# Minibinder variants against bacterial MsrB

MsrB is a bacterial peptide methionine sulfoxide reductase, an enzyme that repairs oxidized methionine in proteins. The site considered here is a patch of strands and surrounding loops, with a mixture of aromatic, polar and charged side chains.

Target sequence: MKLTAIISVIIIALTQSGCRRVEPGSVAAPQPTKGVPMSYEVEKSEQQWREDLTRDQYNVLREGGTEKPFTGKYYKFFEDGVYKCGACGEELFYSKDKFDSGCGWPAFAQPTQRENIEERIDKSHGMVRTEIRCAKCGSHLGHVFTDGPAPTGLRYCVNSAALEFNAMIGTEKKEEK

The binder is a helical miniprotein of 63 residues.

Starting sequence: MNRREFGIAIEAFAAGRIDLLEYFIRYLAAKGASEEAIERVRREYRSLKTSEERFRLAYEAAR

Computed backbone of the complex, before any changes:
């Protein structure tokens, strides 16, 4: 007679995603319930991405490449504003969270919102890392590490070629040309 | 320059498996720098305090 309770338990078991039984040190989405392909809010063919992005942007955002350390335009850049996804324009990081890690790439202590970043386990190159992607379009950004500054302890290590900076000065800059 | 070895060094450094000095040594080796140039970078690196001074030392030594 209480079939509703059984259904609720089954649903809970099937939908326990982001926070369960992920391997230690991993922040990637859960794997056991991934029966439905994920889709992104912004989807394009790879041909359309090539037309919309520069070669360097495409290599990082779509092909998962890593730019040479110390060469990116935002590595030593500390102007006030917001860093957007170079592919889709989602706001990803604020300048106030940027710090000089000395690592050779732009580094941030936290994103604008956690929901704007998708995290995945990356076992490539004989290492276990946490890849970060734009949650809106799935484009590769870089990796996140746990050796960052207090209070977050996090270092979002992001390719400059994955980012597009916009100066933002409160409400005074909105709607300007 | 050996693009594959360079890419491996970039990823190892980015992941923290090698430190900055070791990345520069691998970079210089991939560029064909002499043993003397590599040893000079190894020696001078310790006296520098900023990442900018350090990457300039290494990237210029590869010329």
């Amino acid at each position: 007679m209480k079939l509703t309770a059984i259904i609720s338990v089954i649903i809970i078991a099937l939908t326990q995603s982001g926070c369960r039984r992920v391997e230690p040190g991993s922040v990637a989405a859960p794997q056991p319930t991934k029966g439905v392909p994920m889709s992104y809010e912004v989807e394009k063919s790879e041909q359309q991405w090539r037309e919309d992005l520069t070669r360097d942007q495409y290599n990082v955002l779509r092909e998962g490449g890593t730019e040479k350390p110390f060469t990116g335009k935002y590595y030593k850049f500390f102007e006030d504003g917001v860093y957007k996804c170079g592919a889709c324009g989602e706001e990803l990081f604020y300048s106030k969270d940027k710090f000089d890690s000395g690592c050779g790439w732009p580094a941030f202590a936290q994103p604008t919102q956690r929901e704007n970043i998708e995290e995945r386990i990356d076992k490539s190159h004989g290492m276990v890392r946490t890849e970060i992607r734009c949650a809106k379009c799935g484009s590769h950004l870089g990796h996140v590490f746990t050796d960052g500054p207090a209070p977050t302890g996090l270092r979002y290590c992001v390719n400059s070629a994955a980012l597009e900076f916009n100066a933002m000065i409160g409400t005074e800059k909105k709607e300007e040309k | 320059m050996n693009r594959r070895e360079f890419g491996i060094a970039i990823e190892a450094f980015a992941a923290g498996r090698i430190d900055l000095l070791e990345y520069f040594i691998r970079y210089l080796a991939a560029k064909g720098a002499s043993e003397e140039a590599i040893e000079r970078v190894r020696r001078e690196y310790r006296s520098l305090k900023t990442s900018e001074e350090r990457f300039r030392l290494a990237y210029e030594a590869a010329r």

All structures and all changes in binding described here come from computation, not from experiment. Each step makes one or two mutations in the parent sequence, meaning the best design so far, and is judged against it. The starting design has no reliable placement on the target, so it offers no contacts to reason from.

## Helix 1

Step 1 changes A to Y at position 14 of the binder, and binding is predicted to be looser than with the parent sequence. A methyl group gives way to a large phenol ring, but neither version can be placed with confidence, so contacts do not explain the loss. The mutation is dropped.

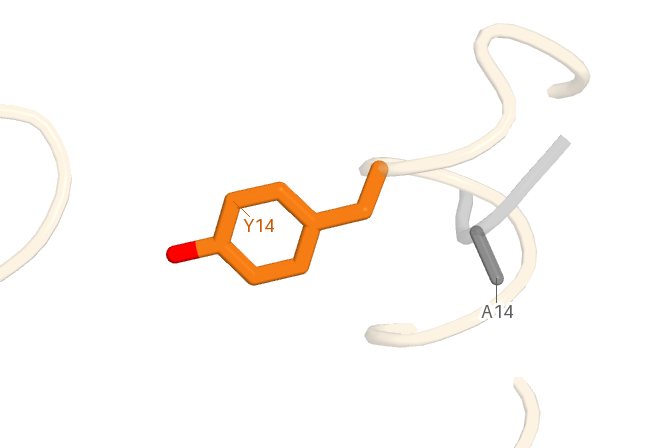
A to Y at position 14, with the old binder laid onto the new pose, the old side chain gray and the new one orange; target residues, blue in close-ups, are too distant to be drawn here. In every panel, a dashed line is a polar contact in that particular model; the text goes by what most predictions agree on, which may be fewer bonds.

Step 2 combines I to V at position 10 with F to L at position 13, and against the parent sequence it loses on predicted binding. Both side chains stay hydrophobic but shrink, which could leave less surface to bury. Without a dependable pose for either design that is only a guess, and neither mutation can be singled out. Both are dropped.

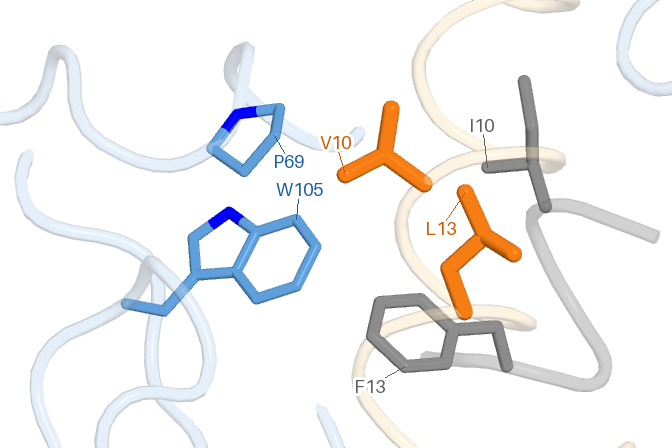
I to V at position 10 and F to L at position 13, with the old binder laid onto the new pose near target P69 and W105.

Step 3, E to D at position 11, gives a binder expected to be on par with the parent sequence. The negative charge is kept on a side chain shorter by one methylene. Placement is uncertain before and after, so the tie says little about which acid a formed interface would prefer. E11 stays.

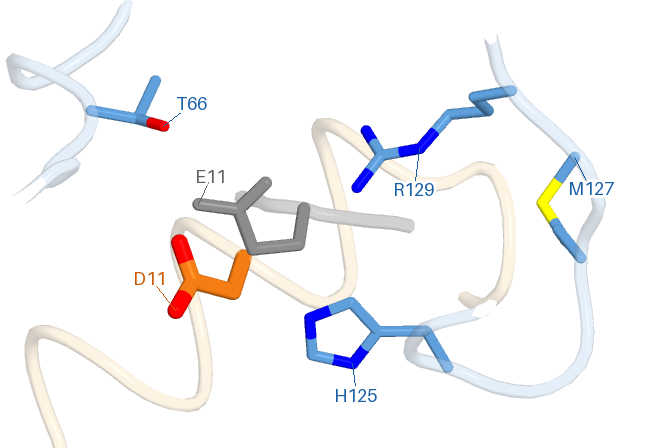
E to D at position 11, shown with target T66, H125, M127 and R129.

In step 4, the variant with F to Y at position 13 is modelled as a stronger binder than the parent sequence. The complex now has a well-defined pose. Binder Y13 rests against target P69, C103 and W105 and forms a hydrogen bond to the backbone of C103.

Tyrosine differs from phenylalanine only by its hydroxyl, so that hydrogen bond is the likely source of the gain. A ring can lie on a nonpolar surface in many ways, whereas a hydrogen bond requires a particular distance and direction and may help select one arrangement. Y13 is carried forward.

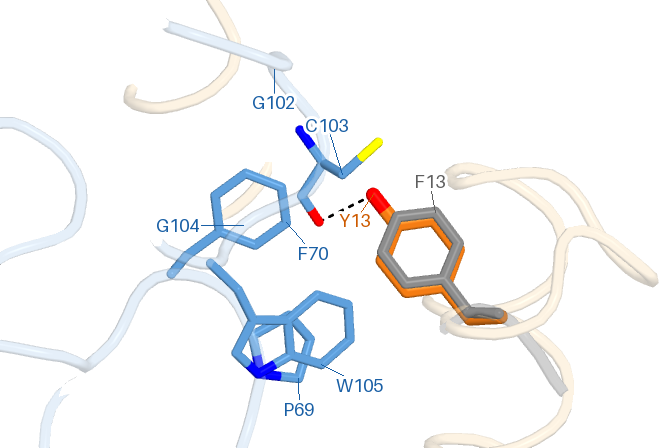
F to Y at position 13, among target P69, F70, C103 and W105.

## The end of helix 4

Step 5 changes A to G at position 62, and predicted binding is tighter than with the parent sequence. Neither residue keeps up any contact with the target, so the contacts do not account for the result. Glycine allows more backbone freedom, and an indirect effect on the end of the binder is possible. G62 is carried forward.

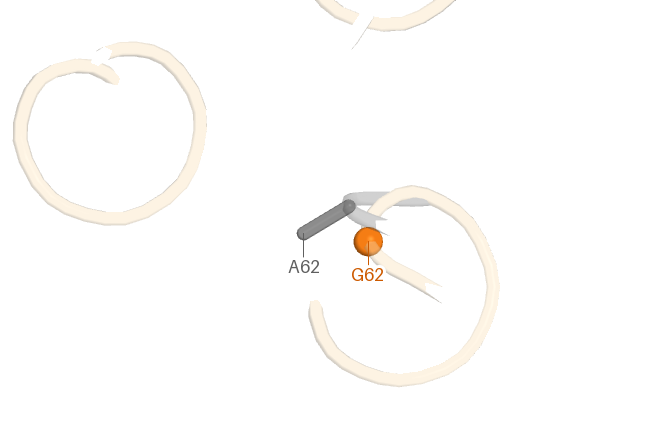
A to G at position 62, with no target residue near enough to be drawn.

## Helix 1 and the adjoining loop

Step 6 changes R to N at position 17, and against the parent sequence it loses heavily on predicted binding. Binder R17, in the loop after helix 1, lies against target M127, while the variant has no trustworthy pose. Arginine has a long, flexible chain that can pack along a methionine. Asparagine is short and polar, and may be unable to supply that surface. R17 stays.

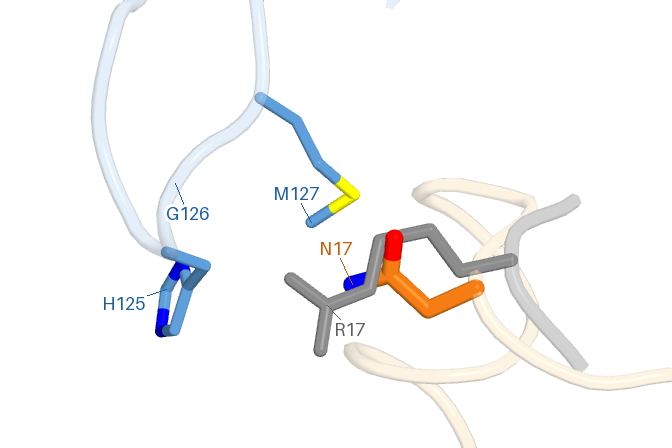
R to N at position 17, laid onto the earlier design's pose beside target H125, G126 and M127.

Step 7, I to W at position 10, is expected to give a far poorer binder than the parent sequence. Binder I10 nestles against target T66, K68 and P69, and with tryptophan the binder can no longer be placed reliably. The indole is probably too large for a spot where helix 1 runs close to this target loop. I10 stays.

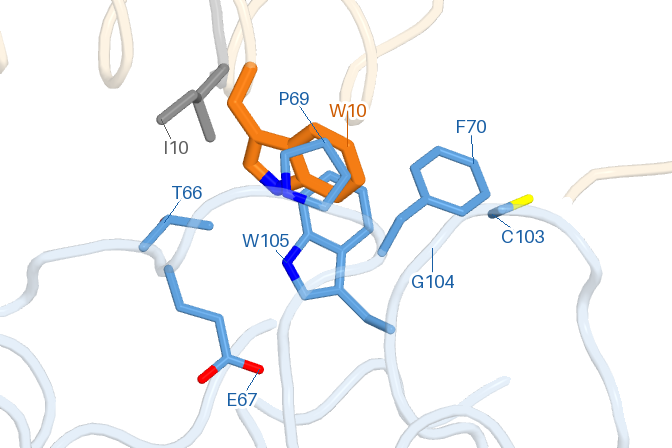
I to W at position 10, laid onto the earlier design's pose with target T66, P69, F70 and W105 among the residues drawn.

## The contact faces of helices 1 and 4

In step 8, the variant with A to M at position 14 and F to A at position 55 is modelled as a much stronger binder than the parent sequence. In helix 1, A14 touches only target W105, whereas M14 reaches T66, W105, H143, F145 and C157. A flexible thioether suits such a pocket of aromatic and sulfur-containing side chains, because it can bend to fit and packs well against rings.

In helix 4, binder A55 still contacts target F70, as F55 does in the parent, and binder Y59 gains a contact with target T71. The smaller residue may let the helix settle closer to the target loop. This step alone cannot divide the credit between the mutations, and both are carried forward.

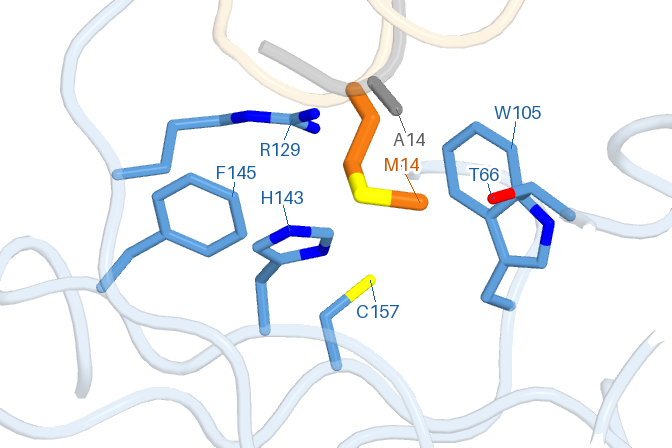
A to M at position 14, surrounded by target T66, W105, R129, H143, F145 and C157.

Step 9 changes A back to F at position 55, and binding is predicted to be far looser than with the parent sequence. The packing of binder A55 on target F70 gives way to a complex with no settled arrangement.

Because M14 is still present, this reversal shows that alanine at position 55 matters in its own right. F55 is compatible with a defined pose in the earlier designs carrying A14, so its bulk may become an obstacle when M14 also has to fit. How much M14 adds alongside A55 remains untested. The parent keeps A55.

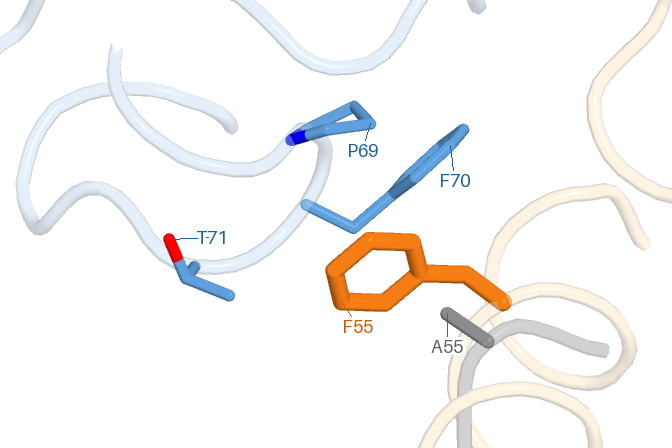
A to F at position 55, laid onto the earlier design's pose next to target P69, F70 and T71.

## The patches around target M127, K76 and F70

Step 10 pairs R to Y at position 17 with E to Q at position 52, and against the parent sequence it loses by a wide margin on computed binding. In the parent, binder R17 contacts target M127, and binder E52, in helix 4, contacts target K76. The variant's placement is uncertain. A rigid ring may follow the methionine less well than arginine does, and glutamine removes a negative charge beside a lysine. Either or both could be responsible, and neither is kept.

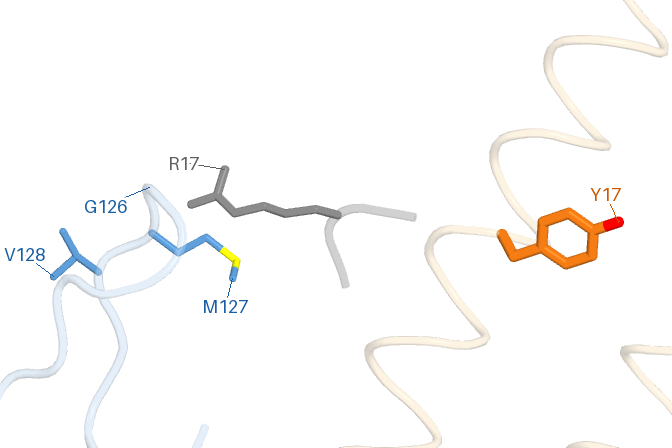
R to Y at position 17, laid onto the earlier design's pose near target G126, M127 and V128.

Step 11, L to V at position 20, is expected to make a much poorer binder than the parent sequence. Binder L20, in helix 2, leans on target F70, the ring that A55 also touches, and the valine variant lacks a dependable pose. Valine is shorter, branches next to the backbone and is less favorable in helices. It may fall short of the ring or unsettle helix 2, even though the swap looks conservative. L20 stays.

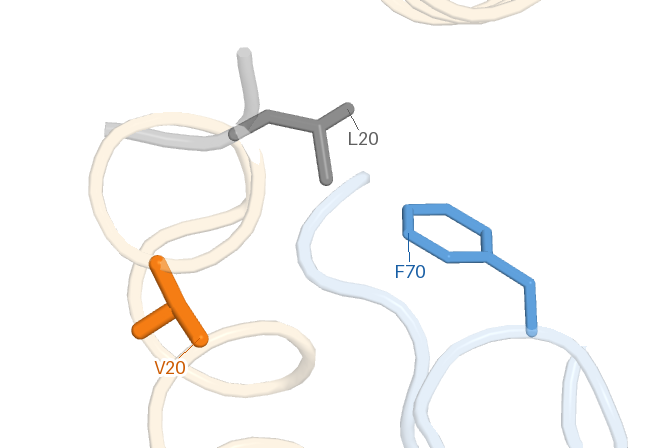
L to V at position 20, laid onto the earlier design's pose with target F70.

## Helix 1 against the target's strands and M127 loop

In step 12, the variant with E to Y at position 11 is modelled as a far weaker binder than the parent sequence. Binder E11 forms a hydrogen bond to target T66, packs against H125 and R129, and makes a salt bridge with R129. With tyrosine, no clear pose emerges. Its hydroxyl can form hydrogen bonds, but the side chain is neutral and bulky, so both lost charge pairing and crowding are plausible causes. E11 stays.

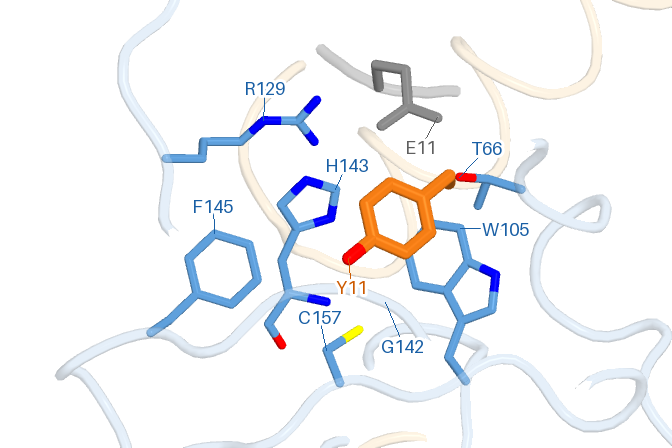
E to Y at position 11, laid onto the earlier design's pose among target T66, W105, R129, H143 and F145.

Step 13 changes M to Y at position 14, and predicted binding is much looser than with the parent sequence. Binder M14 occupies the pocket lined by target T66, W105, H143, F145 and C157, while the variant cannot be positioned with confidence. A broad, rigid ring probably cannot follow the path of a slender methionine. Tyrosine also fares worse than alanine in step 1, so simply adding bulk here does not appear to help. M14 stays.

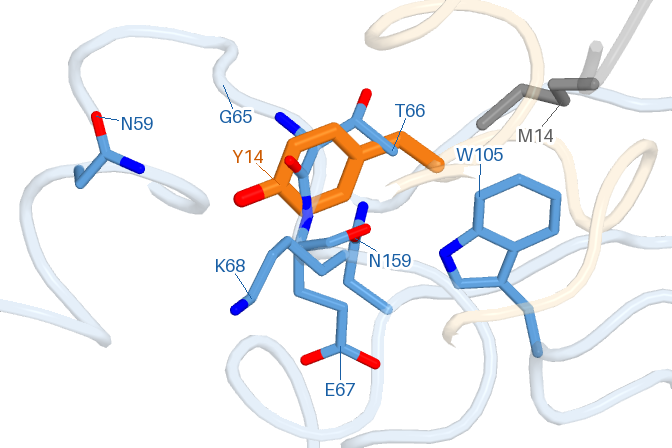
M to Y at position 14, laid onto the earlier design's pose near target G65, T66, E67, K68 and W105.

Step 14 changes A to L at position 12, and against the parent sequence it wins on predicted binding. Binder A12 only grazes target M127, whereas L12 packs against it. Leucine suits a helix and has the reach to cover more of the nonpolar methionine side chain, which likely explains the gain. It extends a patch that binder R17 already contacts. L12 is carried forward.

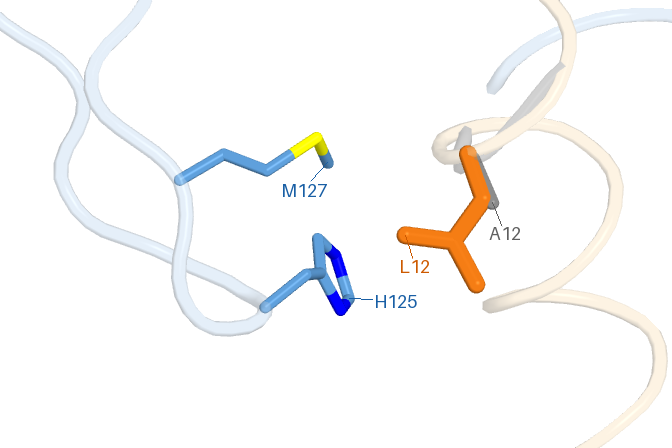
A to L at position 12, beside target H125 and M127.

## Helices 1 and 2 along target T66 and P69

Step 15, Y to L at position 13 together with Y to E at position 23, is expected to give a far poorer binder than the parent sequence. Both binder tyrosines rest on target P69, with Y23 approaching from helix 2. Y13 also contacts target C103 and W105 and forms its backbone hydrogen bond. The variant has no reliable placement.

Aromatic rings pack well against proline, and both rings are removed here. Leucine cannot make the hydrogen bond, and glutamate would bring a charge to a nonpolar contact. The share due to each mutation is unknown, and both are dropped.

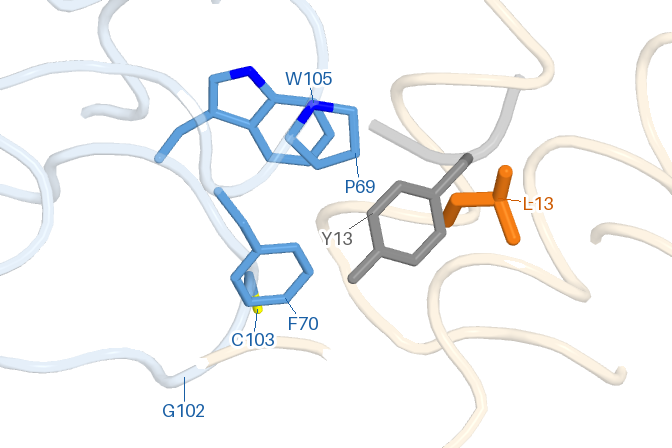
Y to L at position 13, shown with target P69, F70, G102, C103 and W105.

In step 16, the variant with E to D at position 11 and Y to E at position 23 is modelled as a much weaker binder than the parent sequence. The parent links binder E11 to target T66, H125 and R129, and binder Y23 to target P69, but the variant's pose is unresolved. Aspartate keeps the charge and may lack the reach.

The mutation at position 23 is shared with step 15, which makes it a suspect, but it is never tested alone. Nor does the tie in step 3 clear aspartate, since that comparison involves no defined interface. Neither mutation is kept.

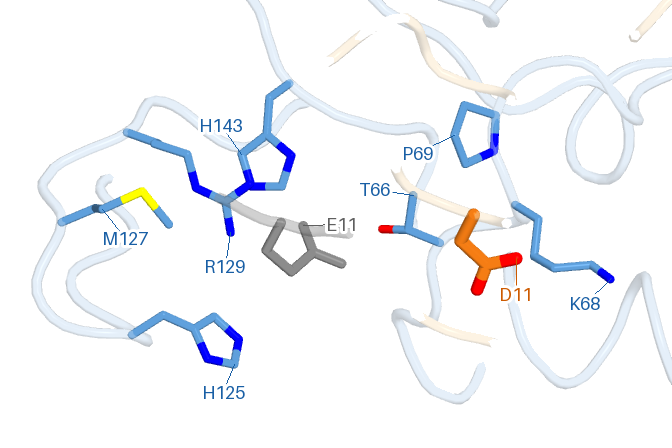
E to D at position 11, laid onto the earlier design's pose with target T66, H125, M127 and R129 among the residues drawn.

Step 17 changes E to I at position 11, and binding is predicted to be far looser than with the parent sequence. Isoleucine can make neither the hydrogen bond to target T66 nor the salt bridge with target R129, and the variant has no convincing placement. Together with step 12, this suggests that packing cannot replace the polar interactions of the carboxylate. E11 stays.

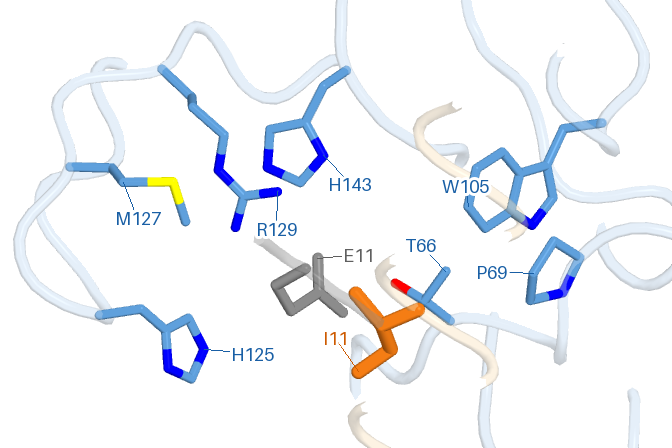
E to I at position 11, laid onto the earlier design's pose near target T66, W105, H125 and R129.

## The whole interface

The best design overall is the one from step 14. It differs from the start by A to L at position 12, F to Y at position 13, A to M at position 14, F to A at position 55 and A to G at position 62. It is predicted to bind far better than the start, and its interface is modelled with confidence.

Final sequence: MNRREFGIAIELYMAGRIDLLEYFIRYLAAKGASEEAIERVRREYRSLKTSEERARLAYEAGR

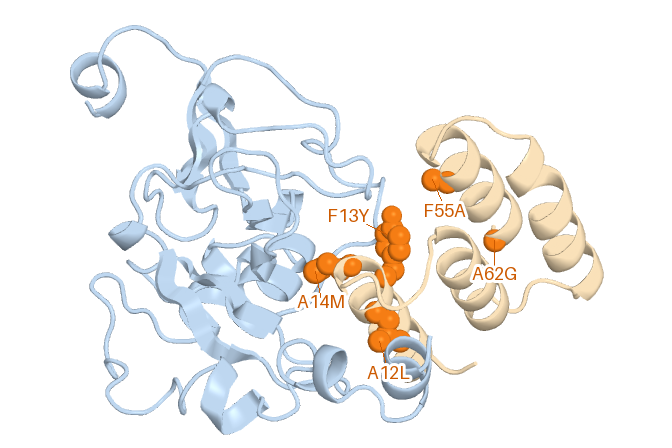
The final complex, with the target pale blue, the binder pale orange and the side chains that differ from the start as orange spheres.

The predictions favor a binder whose helix 1 carries the center of the interface. Position 13 is best served by tyrosine, with its ring on target P69 and W105 and a hydrogen bond to the C103 backbone. Position 14 suits a flexible methionine that reaches target W105, H143, F145 and C157. Position 11 calls for glutamate to meet target T66 and R129, and position 10 for a medium-sized aliphatic residue such as isoleucine.

Around that center, the predictions favor covering target M127 with leucine at position 12 and the long side chain of R17, next to binder A15. Target F70 is best met by leucine at position 20 and a small alanine at position 55. In the final model, binder Y23 rests on target P69, binder Y59 bonds to the backbone of that proline, and binder E52 pairs with target Y75 and K76, though no step isolates these contributions. Glycine at position 62 is favored for reasons the contacts do not show.

The changes the predictions disfavor are large rings at positions 10, 14 and 55, uncharged replacements for E11, and shorter side chains at positions 17 and 20. Replacing the aromatic rings at positions 13 and 23 also looks unfavorable, although that evidence comes only from paired mutations.